# Designing a nanobody against dihydrodipicolinate reductase

The target is dihydrodipicolinate reductase from Rhodobacterales: MCPKTNRFPPTVNAMSVPMALVLVMSLATPCWAQGTQNIRTRDEFLALVEGARLSTLGMVMRIRGDGSITGRAFGTPLRGTWDWSDTYFCSALRFGGRNHARNCQTVMVISHTLRMTEDEGRGLFTDFWLRR

The starting nanobody, numbered sequentially along its chain, is: QVQLVESGGGLVQAGDSLRLSCAASGLTSSKSRMGWFRQAPGREREFVASIYGSDGATYGTDSVKGRFAISRDNAKNTMYLQMNSLKPEDTAVYYCAAAEGSPAMPSFRYWGQGTQVTVSS

Predicted starting complex, target first:
Amino acid sequence: MCPKTNRFPPTVNAMSVPMALVLVMSLATPCWAQGTQNIRTRDEFLALVEGARLSTLGMVMRIRGDGSITGRAFGTPLRGTWDWSDTYFCSALRFGGRNHARNCQTVMVISHTLRMTEDEGRGLFTDFWLRR
Amino acid sequence: QVQLVESGGGLVQAGDSLRLSCAASGLTSSKSRMGWFRQAPGREREFVASIYGSDGATYGTDSVKGRFAISRDNAKNTMYLQMNSLKPEDTAVYYCAAAEGSPAMPSFRYWGQGTQVTVSS
């Protein structure tokens, strides 16, 4: 999973052992950082999304620090609110003439997308591209 | 496991009609949301129409309103797209999509392989 150079053999000693707390240079945990990150706080979340256009097939939206969401879904306006609760992004959207109940979602960066997984990580996920 | 298979595409002339079908298997509820997307060569995939659950509520993008109608036969677990007054700009691969449950986000999880529709002038 990690693109690591062969100049220094990747050792089992680098595998999640807290020795990285001690060392150095290397550098020990680049694998985890290379495209997957759980977003656990409101401030981390806003640093990613504020000012960005989040898009997926049939949908585009902007998420603002004042708790508002605006955009389009399936050719109609999308509006909503959000808050951050515990480690979750909790949103309530209106689109297609329907209100959708508040749902709290885990948020993860995967490569070039932001994955939101409903029902506190147990449900369906949606991947968004971030465009600025 | 959910599987979606589109059929009914083909080559037609401008002004003609065509009906696409999407046979679904593995969907556990007639309340599932289903929809059609299309992708022309060199363009991004775009939304065409969707149908919500068993109440049959439908929605279509502006460029197809009045010409395309989406429907669902729950007994056959099949969704249809009736395309009337076809235009060359409707030429695309058409994809069936589905989402189960009552998702909070307007997204689809399951996708078919697509069926080609070509409208000649």
């Amino acid at each position: 999973m990690c693109p690591k150079t062969n100049r220094f053999p990747p050792t089992v000693n680098a595998m999640s052992v807290p020795m990285a707390l001690v060392l150095v240079m290397s550098l020990a945990t680049p694998c985890w950082a290379q495209g997957t990150q759980n977003i656990r706080t409101r401030d981390e979340f806003l640093a990613l999304v504020e000012g960005a256009r989040l898009s997926t097939l049939g949908m585009v939206m902007r998420i603002r620090g004042d708790g508002s969401i605006t955009g389009r879904a399936f050719g109609t306006p999308l509006r909503g609110t959000w808050d951050w609760s515990d480690t979750y992004f909790c949103s309530a959207l209106r689109f297609g003439g329907r209100n959708h109940a508040r749902n709290c979602q885990t948020v993860m960066v995967i490569s070039h997308t932001l994955r939101m997984t409903e029902d506190e990580g147990r449900g369906l996920f949606t991947d968004f591209w971030l465009r600025r | 496991q959910v599987q979606l298979v589109e059929s009914g595409g083909g080559l037609v002339q401008a002004g003609d009609s065509l009906r696409l079908s999407c046979a679904a298997s593995g969907l556990t509820s007639s309340k599932s949301r289903m929809g059609w997307f299309r992708q022309a060569p060199g363009r991004e995939r775009e939304f065409v129409a969707s149908i919500y659950g068993s109440d049959g509520a439908t929605y279509g993008t502006d460029s197809v309103k009045g010409r395309f109608a989406i429907s669902r036969d729950n007994a056959k677990n099949t969704m249809y797209l009736q395309m009337n007054s076809l235009k060359p700009e409707d030429t695309a691969v058409y994809y069936c999509a589905a989402a189960e449950g009552s998702p909070a986000m307007p997204s689809f999880r399951y996708w078919g392989q697509g069926t080609q529709v070509t409208v000649s002038s």

All structures and binding outcomes here are computational estimates, and none has been measured.

## The binder's CDR3 and CDR2 loops

In CDR3, binder Pro103 only grazes target His100, Glu118 and Leu124. Is Pro103Ala predicted to be an improvement or a regression over the parent, the best design so far?

Result: Neither; it performs on par, and the parent stays. Alanine makes the same glancing contacts, so little seems to depend on the ring here. A new hydrogen bond from binder Arg109 to the target's Phe125 backbone brings no evident benefit.

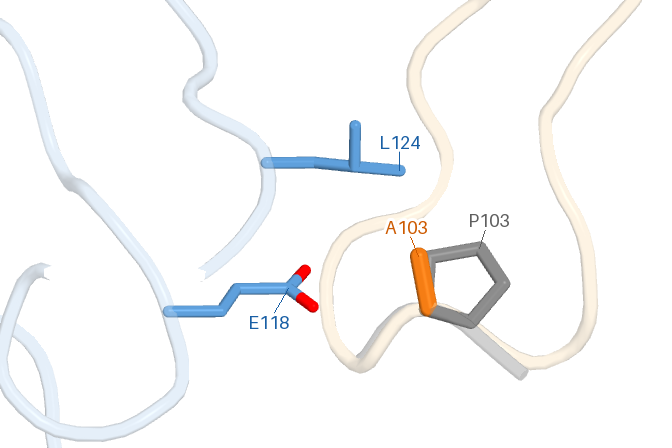
Pro103Ala beside target Glu118 and Leu124, with the old side chain gray, the new one orange and the target's residues blue. These views use one predicted model apiece and draw its polar contacts as dashes; some don't hold up in repeat predictions, and the text doesn't count them.

In CDR2, binder Tyr59 rests against target Thr76. Does the Tyr59Trp design retain less predicted affinity than the parent?

Result: No, it retains about the same, and tyrosine stays. Tryptophan keeps Thr76 and also reaches target Gly96, but a glycine probably offers the larger ring little surface to bury.

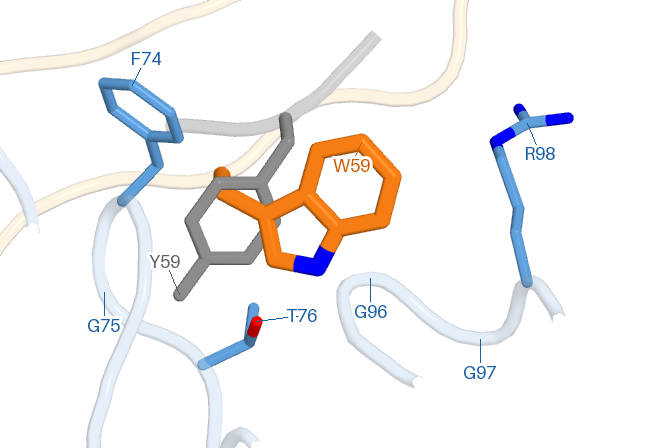
Tyr59Trp among target Phe74, Thr76, Gly96 and Arg98.

Binder Ala104, in CDR3, lies against target Asn103 and Glu118, and its backbone hydrogen-bonds to Glu118. What is the net effect of Ala104Asn on predicted binding?

Result: No net effect, so alanine stays. Asparagine bonds to the backbone of target Ser91 and Ala101 and touches Leu93 and Asn103. It gives up Glu118, however, and binder Pro106 leaves target Ala73, so gains and losses may cancel.

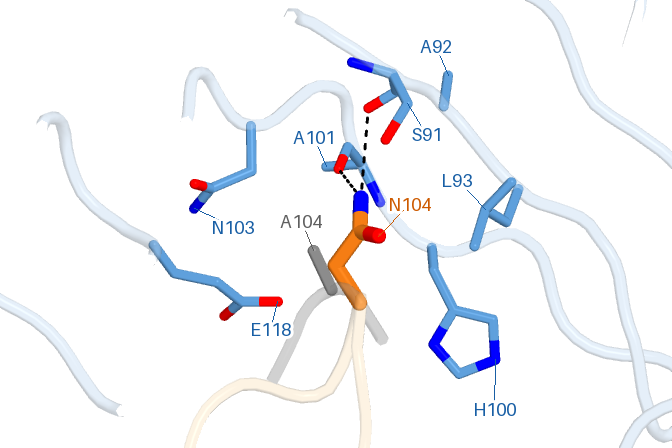
Ala104Asn with target Ser91, Leu93, Ala101, Asn103 and Glu118.

Further along CDR3, binder Arg109 leans on target Leu124. Is Arg109His expected to improve on the parent or fall behind it?

Result: It improves, and becomes the parent. Histidine leans on the same leucine, so the contacts do not explain the gain. A compact, mostly neutral ring may suit this hydrophobic neighbour better than a long, charged chain.

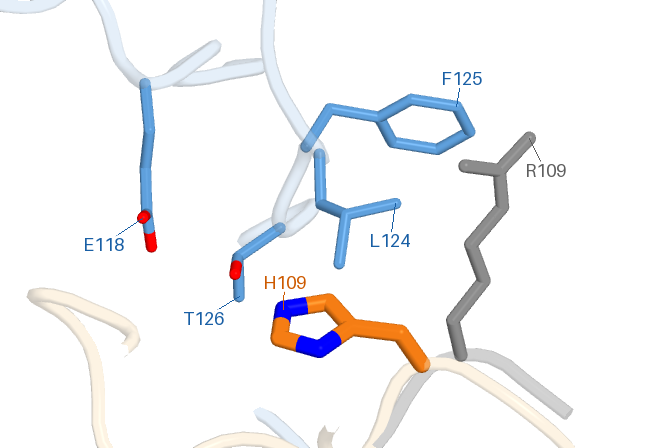
Arg109His near target Glu118, Leu124, Phe125 and Thr126.

Binder Tyr52, in CDR2, covers target Gly96 and Arg98. Does Tyr52Trp hold less predicted affinity than the parent?

Result: No, it holds about as much, and is not kept. Tryptophan extends the contact to target Phe95. Either ring can lie along an arginine, and extra aromatic area apparently adds little.

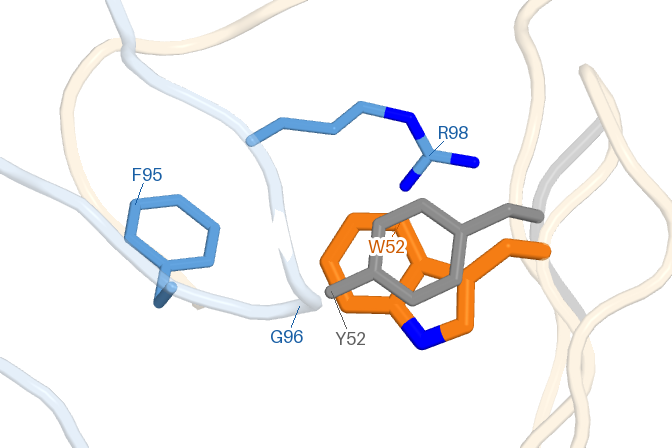
Tyr52Trp with target Phe95, Gly96 and Arg98.

In the parent carrying His109, binder Pro103 brushes target Phe95, His100 and Glu118. What net effect does Pro103Ala have on computed binding in this background?

Result: A net gain, and Ala103 is carried forward. Its contacts are as faint as proline's and do not account for the change. Removing the ring may let the loop settle differently once His109 is present, so a neutral substitution can be worth revisiting in a new parent.

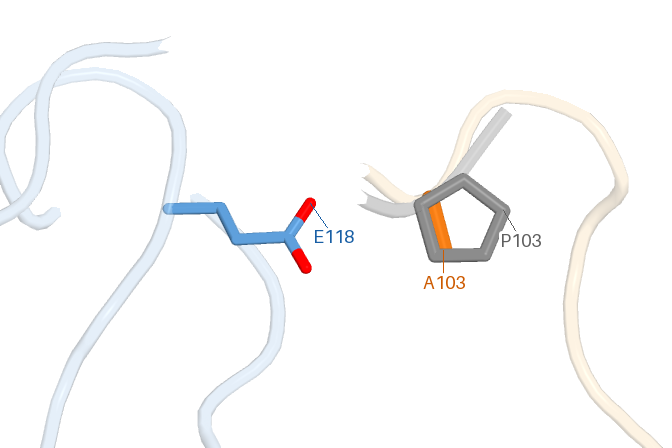
Pro103Ala next to target Glu118.

## The target's surface around Phe74, His100 and Glu118

Binder Arg33 in CDR1 contacts target Phe95. In CDR3, Phe108 sits against target Phe74, and Tyr110 skims target Leu124. Are Arg33Leu, Phe108Arg and Tyr110His together a predicted improvement or a regression?

Result: A large regression, and the parent stays. The complex cannot be modelled with confidence, so there are no new contacts to read. Putting a charge where two aromatic rings met is a plausible cause, but this design cannot separate the substitutions.

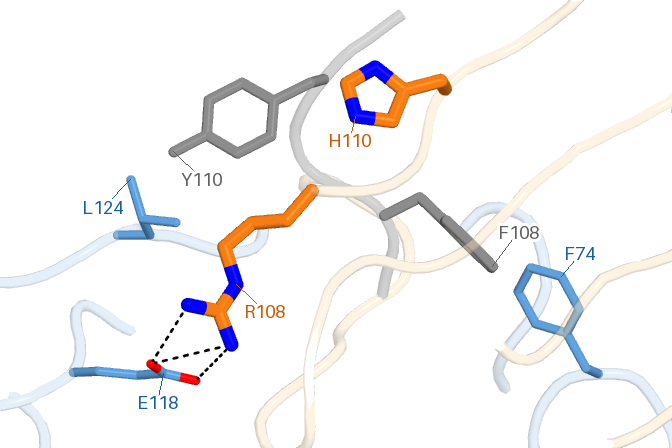
Phe108Arg and Tyr110His, shown with target Phe74, Glu118 and Leu124.

Binder Gly101, in CDR3, makes only slight contact with target His100. Does Gly101Leu leave the nanobody with less predicted affinity?

Result: No, it has more, and this design becomes the parent. Leucine itself only brushes target Arg98 and His100, but the backbone of binder Ala103 now hydrogen-bonds to His100. Replacing a flexible glycine may steady the loop in a shape that allows this bond.

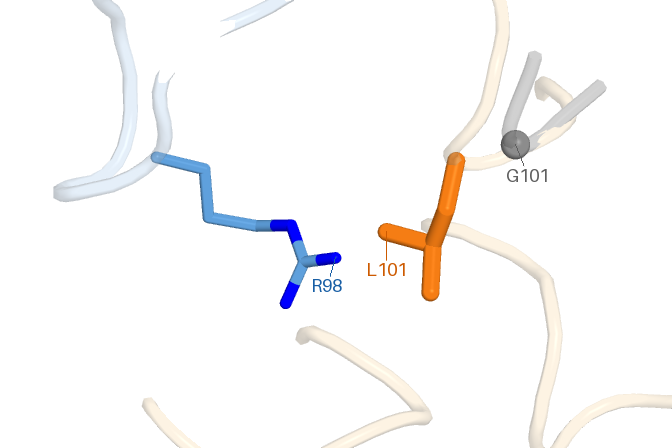
Gly101Leu beside target Arg98.

Binder Ala104 touches target Asn103 and Glu118, and Met105 nestles against target Met61 and Leu93; both bond to Glu118 through their backbones. Binder Phe108 meets target Phe74. What is the net predicted effect of combining Ala104Ile, Met105Ser and Phe108Leu?

Result: A large net loss, so none is kept. The backbone bonds to Glu118 survive, Ile104 still touches Asn103, and Leu108 still meets Phe74. Ser105 bonds to target Thr126 but abandons methionine's hydrophobic contacts. Despite some new contacts elsewhere, binder Tyr52 and Ser54 lose target Arg98, and Ala103 loses its bond to His100. Lost nonpolar packing is a likely contributor, though no one substitution can be blamed.

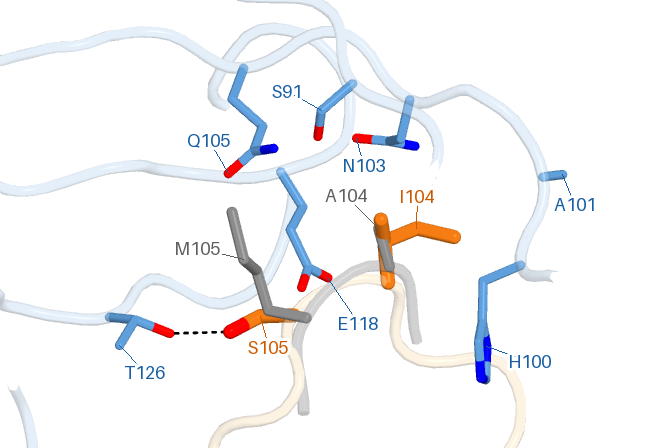
Met105Ser and Ala104Ile with target Asn103, Glu118 and Thr126.

## The target's surface around Phe95 and Arg98

In the current parent, binder Tyr52 lies along target Arg98. Is Tyr52Asn modelled as an improvement or a regression?

Result: A regression, and the parent is unchanged. Asparagine bonds to the backbone of target Gly96 but no longer engages Arg98. Binder Phe37 also loses target Phe74, while Arg33 and Pro106 pick up some packing. Since tryptophan kept the arginine contact and was tolerated, engaging Arg98 may be what matters at this position.

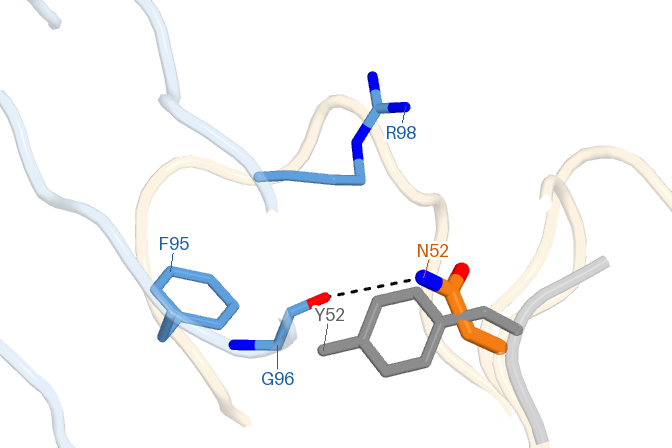
Tyr52Asn with target Phe95, Gly96 and Arg98.

Binder Arg33 now just grazes target Phe74 and Phe95. In CDR3, Ser107 touches and hydrogen-bonds to target Thr126, and Phe108 rests on Phe74. Does a design with Arg33Asn, Ser107Thr and Phe108Leu retain less predicted affinity?

Result: Yes, it retains less, and is set aside. Thr107 and Leu108 keep their partners, and Asn33 still grazes Phe95. Binder Glu100 and Pro106 gain packing, but the bonds from Ser54 to target Arg98 and from Ala103 to target His100 disappear. Conservative substitutions can apparently disturb distant contacts, although the responsible one is not isolated.

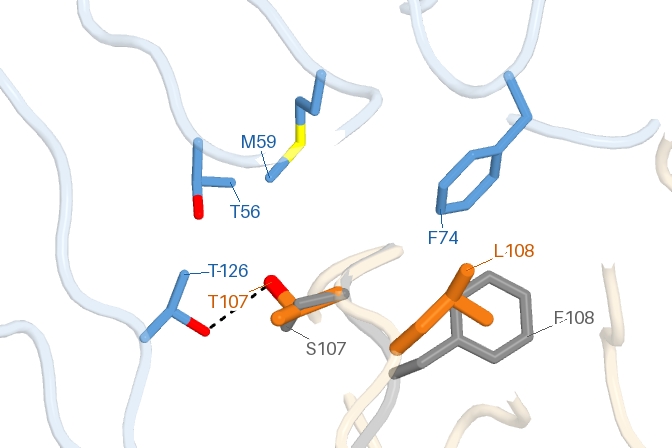
Ser107Thr and Phe108Leu with target Met59, Phe74 and Thr126.

Binder Pro106, in CDR3, fits against target Met59, Ala73 and Phe95. What does Pro106Leu do to predicted binding overall?

Result: It causes a large net loss, and proline stays. Leucine leaves that patch and scarcely reaches target Phe74. Binder Ser54, Ala103 and Ala104 lose their bonds to target Arg98, His100 and Glu118 respectively, and new bonds from Tyr59 and Ser102 do not compensate. Proline probably both fills the hollow and fixes the turn of the loop, which hydrophobicity alone cannot do.

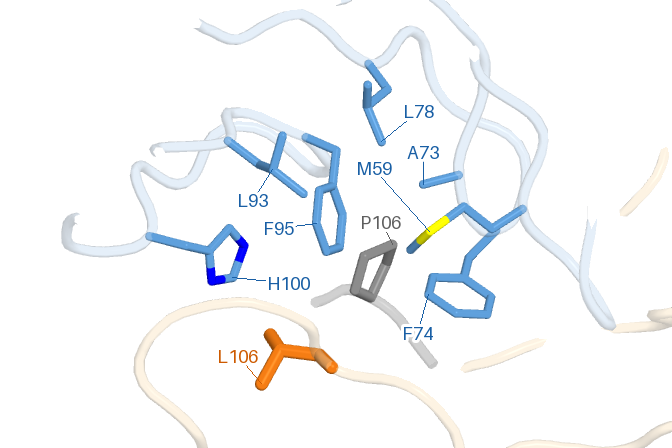
Pro106Leu among target Met59, Ala73, Phe74 and Phe95.

Binder Tyr52 contacts target Arg98, Tyr59 contacts target Thr76, and the binder's Glu100 in CDR3 has no stable partner. Do Tyr52Asp, Tyr59Asn and Glu100Leu add up to a predicted improvement or a regression?

Result: An improvement, and all three are carried forward. Asp52 forms a salt bridge with Arg98, while Asn59 lightly touches target Phe74 and Thr76, and Leu100 brushes target Leu124. Binder Leu101 now packs against Arg98 and Pro106 against target Leu78, although binder Arg33 brings a like charge near Arg98. The salt bridge is an attractive explanation, since similarly sized but neutral asparagine fared worse at 52. Still, the gain belongs to the set.

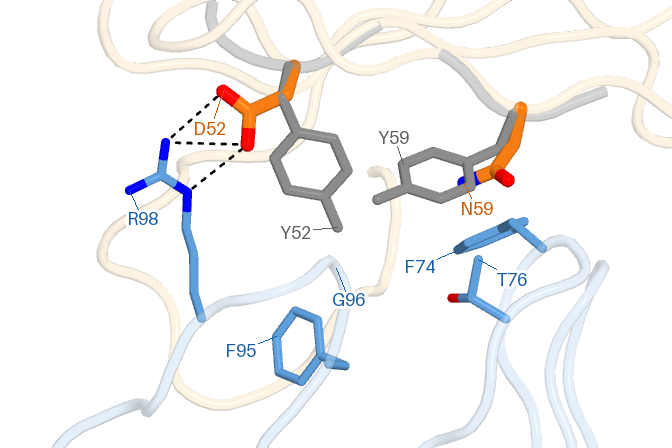
Tyr52Asp and Tyr59Asn with target Phe74, Thr76 and Arg98.

## The target's hydrophobic patches beneath CDR3

Binder Met105 lies against target Met61, Leu93 and Phe128, with its backbone bonded to Glu118. Is Met105Ile expected to bind less tightly than the parent?

Result: No, it binds about equally in the model, and methionine stays. Isoleucine keeps Phe128 and the backbone bond, trading Met61 and Leu93 for target Met59, Met116 and Thr126. A few other contacts shift as well. This patch seems to accept more than one shape of sizeable nonpolar side chain.

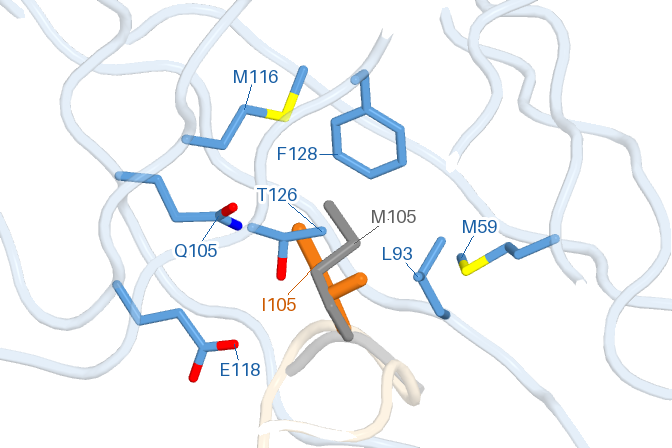
Met105Ile with target Met59, Leu93, Met116, Glu118, Thr126 and Phe128.

Binder Phe108 still sits against target Phe74. What is the net predicted effect of Phe108Ile alone?

Result: A net loss, so phenylalanine stays. Isoleucine still touches Phe74, and binder Arg33, Phe37 and Phe47 gain contacts nearby, but His109 loses a bond to the target's Phe125 backbone. A flat ring probably fits Phe74 better than a branched chain does. Consistent with this, every design that replaces Phe108 falls behind its parent.

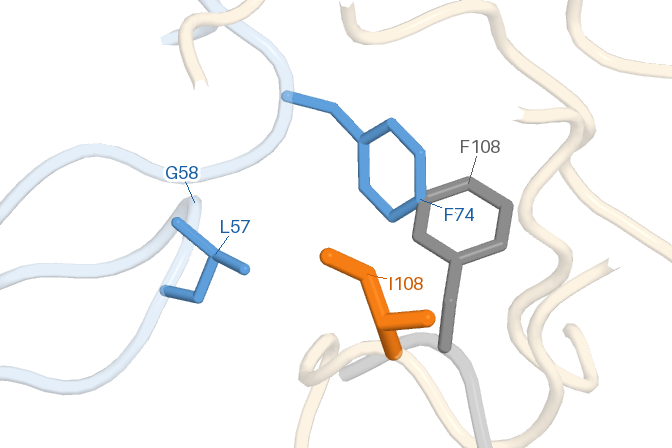
Phe108Ile with target Leu57, Gly58 and Phe74.

## What the target wants from a binder

The best design carries Tyr52Asp, Tyr59Asn, Glu100Leu, Gly101Leu, Pro103Ala and Arg109His. It is predicted to bind far better than the starting nanobody, with a confidently modelled interface.

Its sequence is: QVQLVESGGGLVQAGDSLRLSCAASGLTSSKSRMGWFRQAPGREREFVASIDGSDGATNGTDSVKGRFAISRDNAKNTMYLQMNSLKPEDTAVYYCAAALLSAAMPSFHYWGQGTQVTVSS

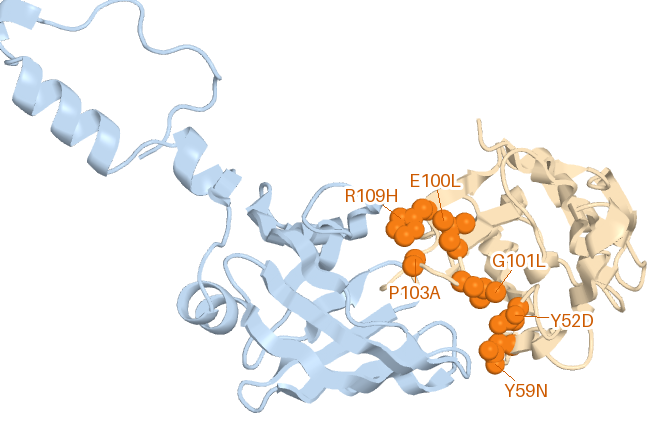
The whole final complex, with the target pale blue, the binder pale orange and side chains that differ from the start as orange spheres.

The predictions favor a CDR3 with a hydrophobic core laid across the target's strands. That means a sizeable nonpolar residue at binder position 105, proline at 106 against target Met59, Ala73, Leu78 and Phe95, and phenylalanine at 108 against target Phe74. Framework Phe37, Arg45, Phe47 and Trp111 extend the packing over target Leu57 and Phe74.

Polar contacts surround this core. The backbones of binder residues 104 and 105 bond to target Glu118, those of Leu101 and Ala103 bond to His100, and the Ser107 hydroxyl bonds to Thr126. Histidine is preferred to arginine at 109, beside target Leu124. Target Arg98 appears to want a partner at position 52, and in the best design it meets acidic Asp52 and Asp55 along with Ser54.

The predictions argue against replacing Pro106 or Phe108, leaving Arg98 without a partner at 52, and combining substitutions that strip nonpolar bulk from the core. Larger rings at 52 and 59 bring no computed benefit, and an added contact helps only if the rest of the interface holds.